User: The target is a Hint domain-containing protein from Thioclava.

Target sequence: MEKQAATIVYGLDTAGGAQGVRSAEMVSAVAGIAQGAQIRTLEGDLPIEYLGPGDRIVTRSGMRVLRAVSVQQADRDVLCVTAGSIGHGRPQGPLYVGARTRLRVSGWRAEALYGAAEAEIEAARLCDGTLVQAVSGRSIYLYMLHFDAPETVFAEGVEVAAATVDQPAERA

Starting nanobody, numbered sequentially rather than by an antibody scheme: DVQLQESGGGLVQAGGSLRLSCAASGSVSRFDSMGWWRQAPGKEREFVARIMNGGHTVLADSVKGRFTISIDSAENTLALQMNRLKPEDTAVYYCFASRTEKYWGQGTQVTVSS

Folding the sequences together gives this model.
């Protein structure tokens, strides 16, 4: 059964008084980065919960301005990517993500899983029960960072797909 | 153009309190968020607190339980109430306000003596 967690979005009020934030309806599939994860920003690494609209985030495409942040509470479909488990000392600390969160992997993992030098995959596809494993018995706040275009951020040094702004307030 | 002006800094003994204010040109309600960063001598800038449009607040772990951030609608100012101050809170405190860009004040000095 779906949990009744509302998603709260900050920062979409960009059209001079148009519609602000609205609660999203309940979402059964969970994507996002857990509270506490260190995000690479122009001001250094910061916990994701410190971030808000207007912050300058380091992405795979360079620096990008964060347009919105959405937050939801999840008590299932969360995975722990244990420290160091995906190579090169990454993640730097344990990284908790929703199961539908897309991670960019490269090297032998991308080759083993997809026969490619690099791939973006849902975290659930990395779950092996030991190095990447399901989390149970806890309620965790998951954050999604939103940009004007598809971007990849660095969370604990792991490349994680961000979101775009869902809708321009064009009809306003 | 946005102008931010901090006030309320000063010298205080450890364990004491200060309240910083940040006045903005125009209404503070036009921003997506406002907040504070600080920089101690010889150190990198450090996030202190943010308040989002709608009232949600975030505080750095180093100040949680001691500092409170709020918007004073009657005064049209952002406030940072700082309690149980420690010498390591000594820094220049900068107000910021953010919408599509981030705007900064000039800073106010807070010095906490032991």
């Amino acid at each position: 059964m779906e949990k009744q967690a509302a998603t709260i979005v900050y920062g979409l009020d960009t059209a001079g008084g148009a519609q602000g934030v609205r609660s999203a309806e309940m979402v059964s599939a969970v994507a996002g980065i857990a509270q506490g994860a260190q995000i690479r920003t122009l001001e250094g690494d910061l916990p994701i919960e410190y971030l808000g609209p207007g912050d300058r985030i380091v992405t795979r495409s360079g620096m990008r301005v964060l347009r919105a942040v959405s937050v939801q509470q999840a008590d299932r479909d969360v995975l722990c990517v244990t420290a160091g488990s995906i190579g090169h000392g990454r993640p730097q600390g344990p990284l908790y993500v929703g199961a539908r969160t897309r991670l960019r992997v490269s090297g032998w993992r991308a080759e083993a899983l997809y026969g490619a030098a690099e791939a973006e995959i849902e975290a659930a596809r990395l779950c092996d029960g030991t190095l990447v494993q399901a989390v149970s018995g806890r309620s965790i706040y998951l954050y999604m960072l939103h940009f004007d275009a598809p971007e990849t951020v660095f969370a604990e040094g792991v490349e994680v797909a961000a979101a775009t702004v869902d809708q321009p307030a064009e009809r306003a | 153009d946005v102008q931010l002006q901090e006030s309320g800094g000063g010298l205080v003994q450890a364990g004491g309190s200060l309240r910083l204010s940040c006045a903005a040109s125009g209404s503070v309600s036009r921003f997506d968020s406002m907040g504070w960063w600080r920089q101690a001598p010889g150190k990198e800038r450090e996030f202190v607190a943010r308040i989002m449009n709608g009232g949600h607040t975030v505080l750095a772990d180093s100040v949680k339980g001691r500092f409170t951030i709020s918007i004073d609608s009657a005064e049209n100012t952002l406030a940072l109430q700082m309690n149980r101050l420690k010498p390591e809170d000594t820094a220049v405190y900068y107000c910021f306000a953010s919408r599509t860009e981030k705007y900064w004040g000039q800073g106010t000095q807070v010095t906490v003596s032991s």

Reply: All structures and outcomes here are computed predictions, and none is measured in an experiment.

User: What does R50H, in the binder's CDR2, do?

Reply: It ranks better and becomes the running best. Arg50 hydrogen-bonds to the backbone of target Tyr50, rests against Gly52 and forms a salt bridge with Asp55. The shorter histidine instead bonds to the backbone of target Glu49 and lies against Tyr50 and Leu51. Binder Val58 gains contact with target Glu49, while binder Ala60 and Asp61 let go of Tyr50. The new fit may outweigh the lost salt bridge.

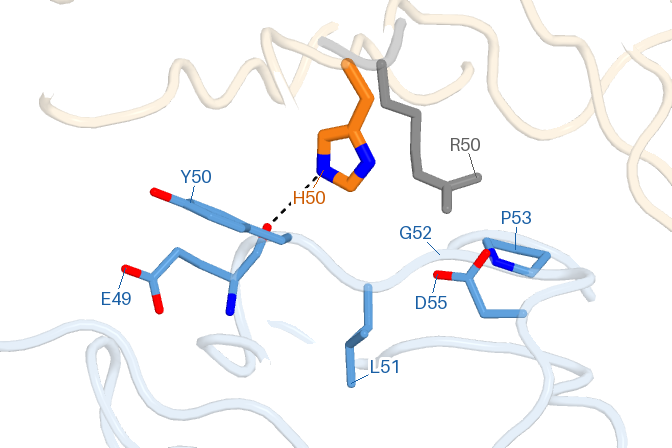
R50H, with the old side chain gray, the new one orange, and target residues including Glu49, Tyr50 and Asp55 blue. Dashes in these pictures mark polar contacts in a single prediction; the description keeps to bonds found in a majority of the models.

User: What about adding H56R/S98F, in CDR2 and CDR3?

Reply: That design ranks far worse. In the running best, His56 touches target Tyr10 and Val71 and hydrogen-bonds to Tyr143, while Ser98 bonds to the backbone of target Pro53. Larger residues may not fit, but the variant has no reliable pose, and neither change can be blamed alone.

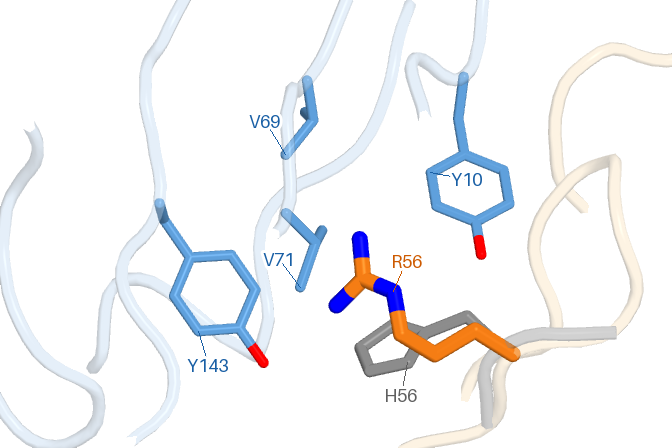
H56R laid onto the earlier pose, near target Tyr10, Val71 and Tyr143.

User: And D32H/N53F, in CDR1 and CDR2?

Reply: It is predicted to bind far worse. Asp32 sits against target Gly11 and Pro53, whereas His32 bonds to the Gly11 backbone and reaches Leu12 and Gln19. Binder Asn53 only grazes target Tyr10, and Phe53 leans on Gln19. The binder shifts, its His56 meeting target Tyr141 as its Trp37 and His50 lose Leu46 and Leu51, respectively. The new contacts apparently fail to repay that displacement.

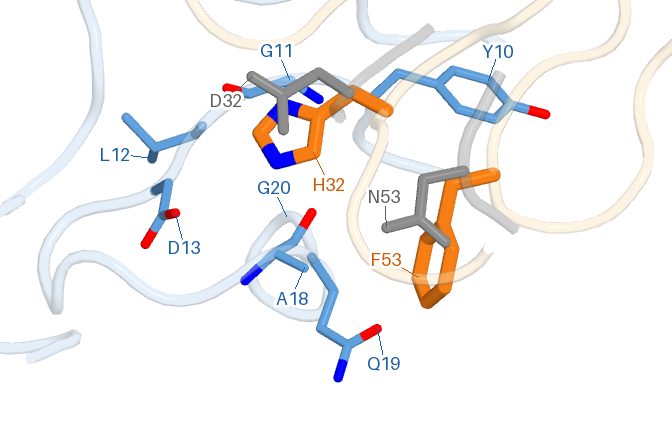
D32H/N53F near target Tyr10, Gly11, Leu12 and Gln19.

User: How does M52F, in CDR2, fare?

Reply: It underperforms badly in silico. Met52 rests on target Tyr10, and with phenylalanine there, this His50 binder cannot be placed with confidence. The contacts do not explain why.

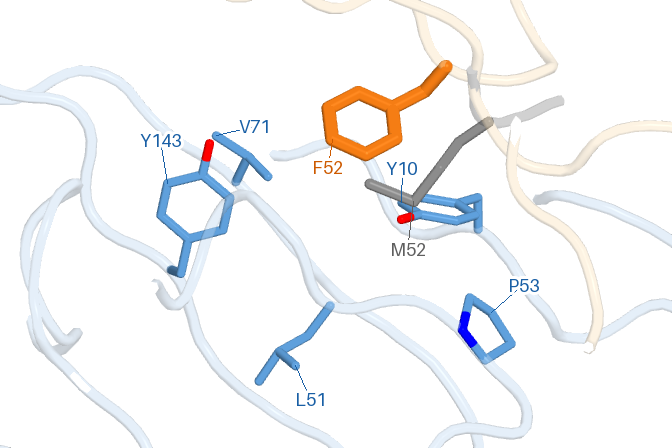
M52F near target Tyr10, Leu51 and Pro53.

User: What happens with S33V, in CDR1?

Reply: The design is far inferior by the score. Ser33 just brushes target Pro53. A branched valine might crowd that spot, though the resulting pose is too uncertain to tell.

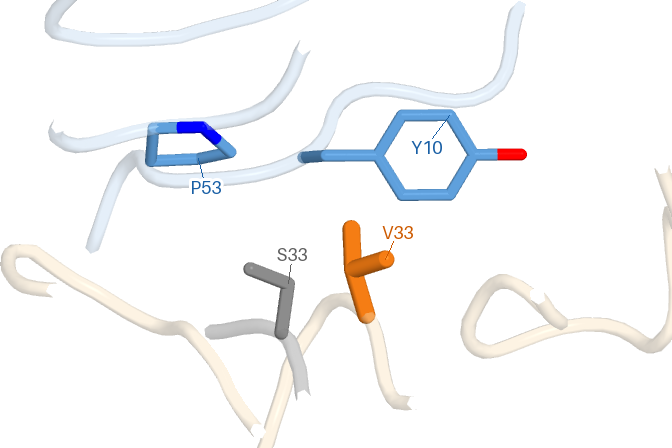
S33V beside target Tyr10 and Pro53.

User: And D32E?

Reply: The modelled interface deteriorates sharply. Asp32 fits against target Gly11 and Pro53, while the glutamate variant finds no dependable placement. The charge is unchanged, so the extra length is the likely problem.

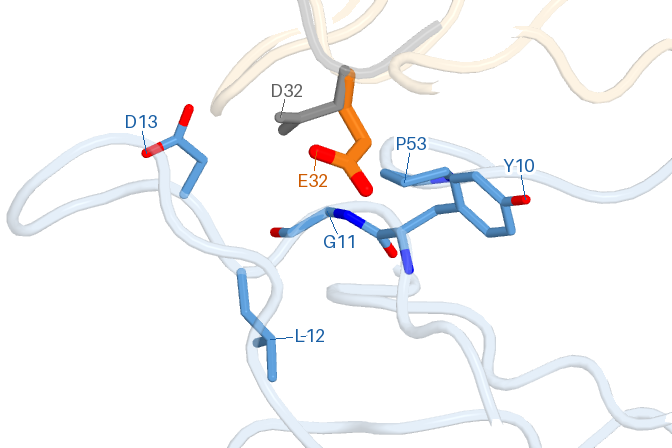
D32E laid onto the earlier pose, near target Gly11 and Pro53.

User: What does H50N do?

Reply: It ranks much worse, and its pose is uncertain. Asparagine can form hydrogen bonds, but perhaps cannot reproduce the way histidine reaches the target's Glu49 backbone while covering Tyr50 and Leu51.

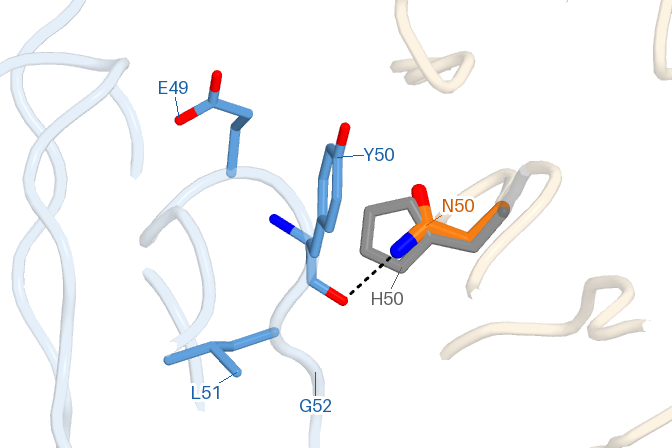
H50N near target Glu49, Tyr50 and Leu51.

User: How about S98V?

Reply: Predicted binding is far worse. Valine lacks a hydroxyl to bond with the backbone of target Pro53, and only skims Leu12, Pro53 and Gly54. Binder Asp32 and Asp61 gain hydrogen bonds to target Leu12 and Tyr50, respectively, seemingly without compensating.

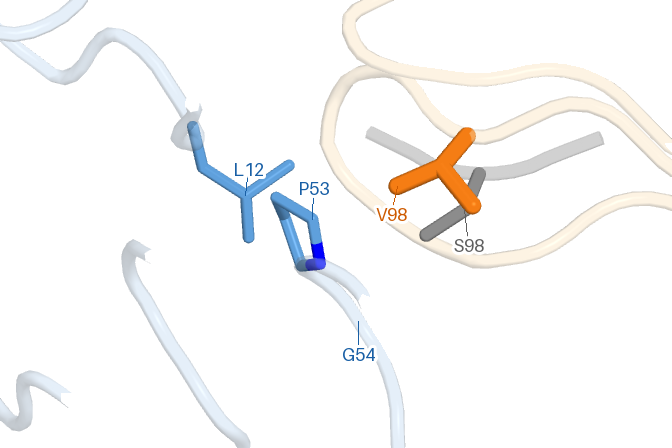
S98V beside target Leu12, Pro53 and Gly54.

User: And H50V?

Reply: This design underperforms heavily in silico, with no trustworthy pose. Valine's short, nonpolar side chain cannot replace histidine's hydrogen bond to target Glu49, which may contribute.

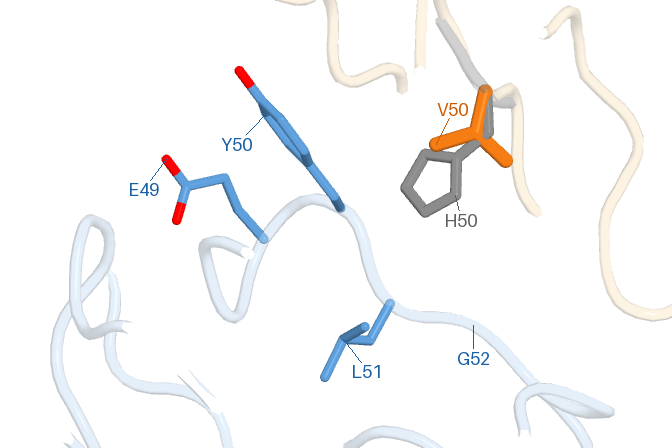
H50V laid onto the earlier pose, near target Glu49, Tyr50 and Leu51.

User: What comes of G55R, in CDR2?

Reply: It ranks far worse. Glycine and arginine alike make only glancing contact with target Tyr10, yet the binder moves. The contacts offer no clear cause, though the loop may need glycine's flexibility.

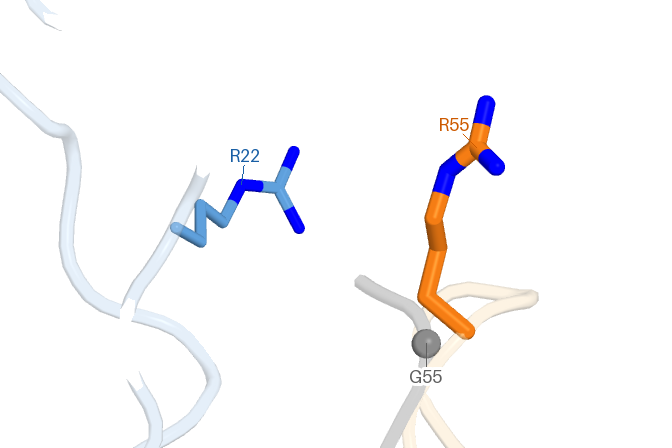
G55R near target Arg22, with the old binder laid onto the new pose.

User: What about V58L/K102L, in CDR2 and CDR3?

Reply: By the score, it is greatly inferior. Val58 nestles against target Glu49 and Tyr50, and Lys102 forms a salt bridge with target Asp55. Losing that charge pairing is a plausible cost, but so is added bulk at 58, and there is no reliable pose to inspect.

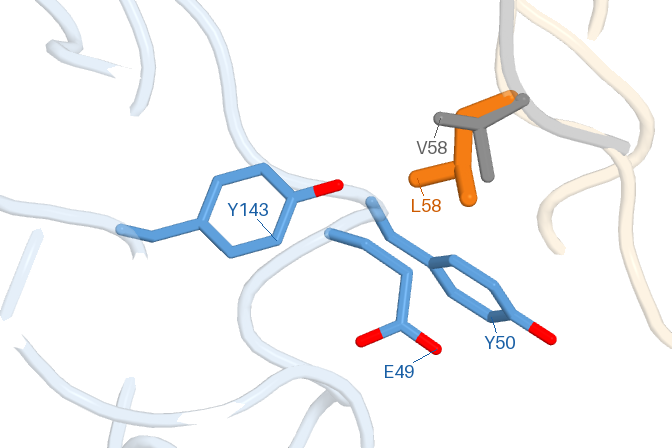
V58L laid onto the earlier pose, near target Glu49, Tyr50 and Tyr143.

User: And H50R/M52F?

Reply: It is predicted to bind far better and becomes the running best. The restored Arg50 trades histidine's contacts for the target's Tyr50 backbone, Gly52 and the Asp55 salt bridge. Phe52 keeps methionine's contact with target Tyr10 and adds Gly52, where the absent side chain may let a flat ring lie close. Binder Asp61 regains its backbone hydrogen bond to target Tyr50, and binder Arg99 bonds backbone to backbone with target Gly54.

The same phenylalanine ranks far worse alongside His50, so its value depends on position 50. Arginine perhaps holds the binder where the ring fits.

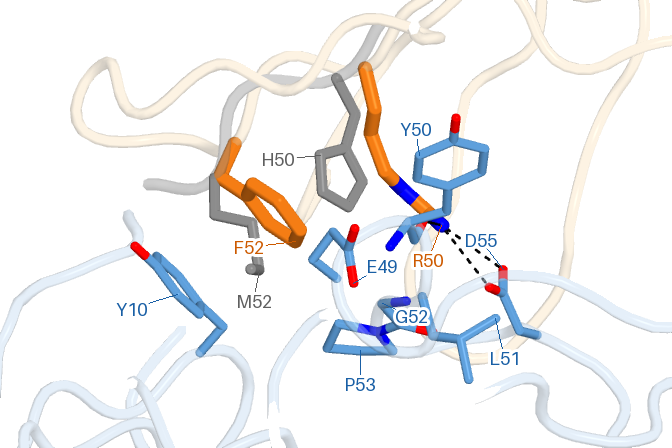
H50R/M52F near target Tyr10, Tyr50, Gly52 and Asp55.

User: What does S98V do in this background?

Reply: The modelled interface deteriorates greatly. Serine's bond to the backbone of target Pro53 gives way to faint contact with Pro53 and Gly54. The binder shifts, its Asp32 leaving Pro53 and its Arg99 losing the Gly54 bond. Both backgrounds thus suggest that the hydroxyl matters.

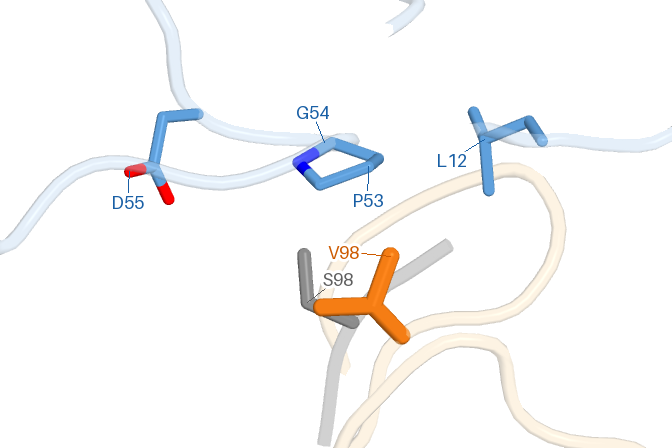
S98V near target Pro53, Gly54 and Asp55.

User: How does L59Y, in CDR2, fare?

Reply: It ranks about the same, so the running best keeps Leu59. Either residue scarcely reaches target Tyr50, which may explain the tolerance. Binder Asp61 loses its bond to that tyrosine at no evident cost.

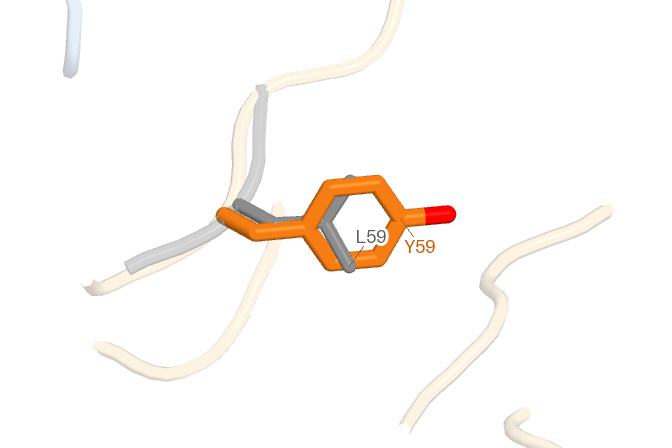
L59Y, with no target residue close enough to be drawn.

User: And F52Y?

Reply: It ranks much worse. Tyrosine still meets target Tyr10, but exchanges Gly52 for Pro53 and hydrogen-bonds to the Leu51 backbone. Meanwhile, binder Arg99 loses its bond to target Gly54. Accommodating the hydroxyl probably disturbs the fit more than the new bond helps.

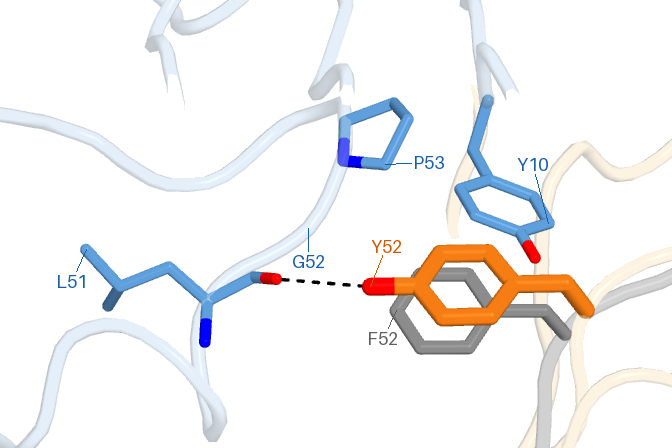
F52Y near target Tyr10, Leu51, Gly52 and Pro53.

User: What about R50K/S98N?

Reply: The pair is far inferior by the score. Lys50 keeps the bond to target Tyr50 and the Asp55 salt bridge, but loses Gly52. Asn98 drops the bond to target Pro53 and merely brushes Gly54 and Asp55. The pose shifts, parting binder Phe52 from Tyr10 and breaking the bond from binder Arg99 to Gly54. Either change could be responsible.

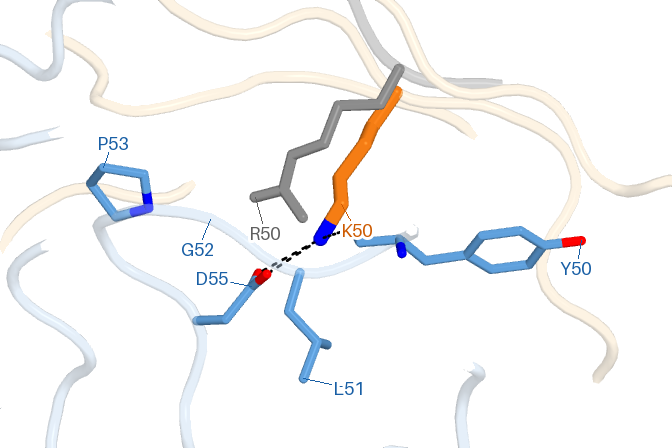
R50K near target Tyr50, Gly52 and Asp55.

User: What happens with R50Y/N53A?

Reply: It is predicted to bind far worse. The binder adopts a different pose, its new tyrosine lying against target Leu42 with all of arginine's contacts gone. Binder Asn53 only grazes target Gln19, and Ala53 makes no steady contact. Losing arginine seems the likelier cause, although this design does not isolate it.

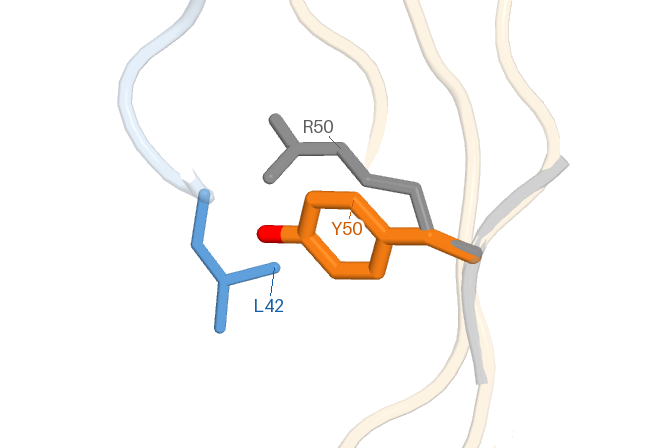
R50Y near target Leu42, with the old binder laid onto the new pose.

User: Which design is best overall?

Reply: The one produced by H50R/M52F. Because position 50 reverts, it differs from the start only by M52F. It ranks far better than the start, and its interface is confidently predicted.

Final sequence: DVQLQESGGGLVQAGGSLRLSCAASGSVSRFDSMGWWRQAPGKEREFVARIFNGGHTVLADSVKGRFTISIDSAENTLALQMNRLKPEDTAVYYCFASRTEKYWGQGTQVTVSS

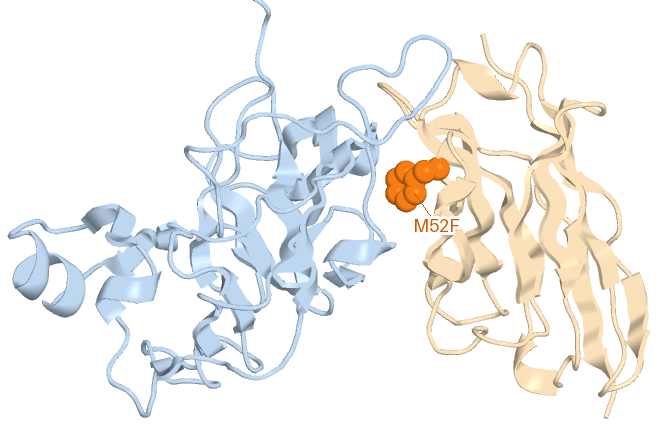
The final complex, with the target pale blue, the binder pale orange and the M52F side chain as orange spheres.

User: What does this target want from a binder?

Reply: The predictions favor a binder that hydrogen-bonds to the target's backbone between Tyr50 and Gly54 and offers positive charge to Asp55. Binder Arg50 does both, supported by the small hydroxyl side chain of Ser98, the backbone of Arg99 and the charge of Lys102. With Arg50 present, phenylalanine is favored at 52, against target Tyr10 and Gly52.

Around that core, the binder's hydrophobic Phe47 and Val58 cover target Tyr50, its aromatic Trp37 meets Glu43 and Leu46, its His56 ring meets Tyr10, and its short Asp32 touches Pro53. Trp37 and Phe47 are never varied, so their importance rests on contacts alone.

The predictions disfavor valine at binder position 98, tyrosine at 52, and Phe52 paired with His50. In the His50 background, they also disfavor larger residues at 32, 33 and 55, or swapping the histidine for asparagine or valine. New contacts that come with a displaced binder do not pay off in these models.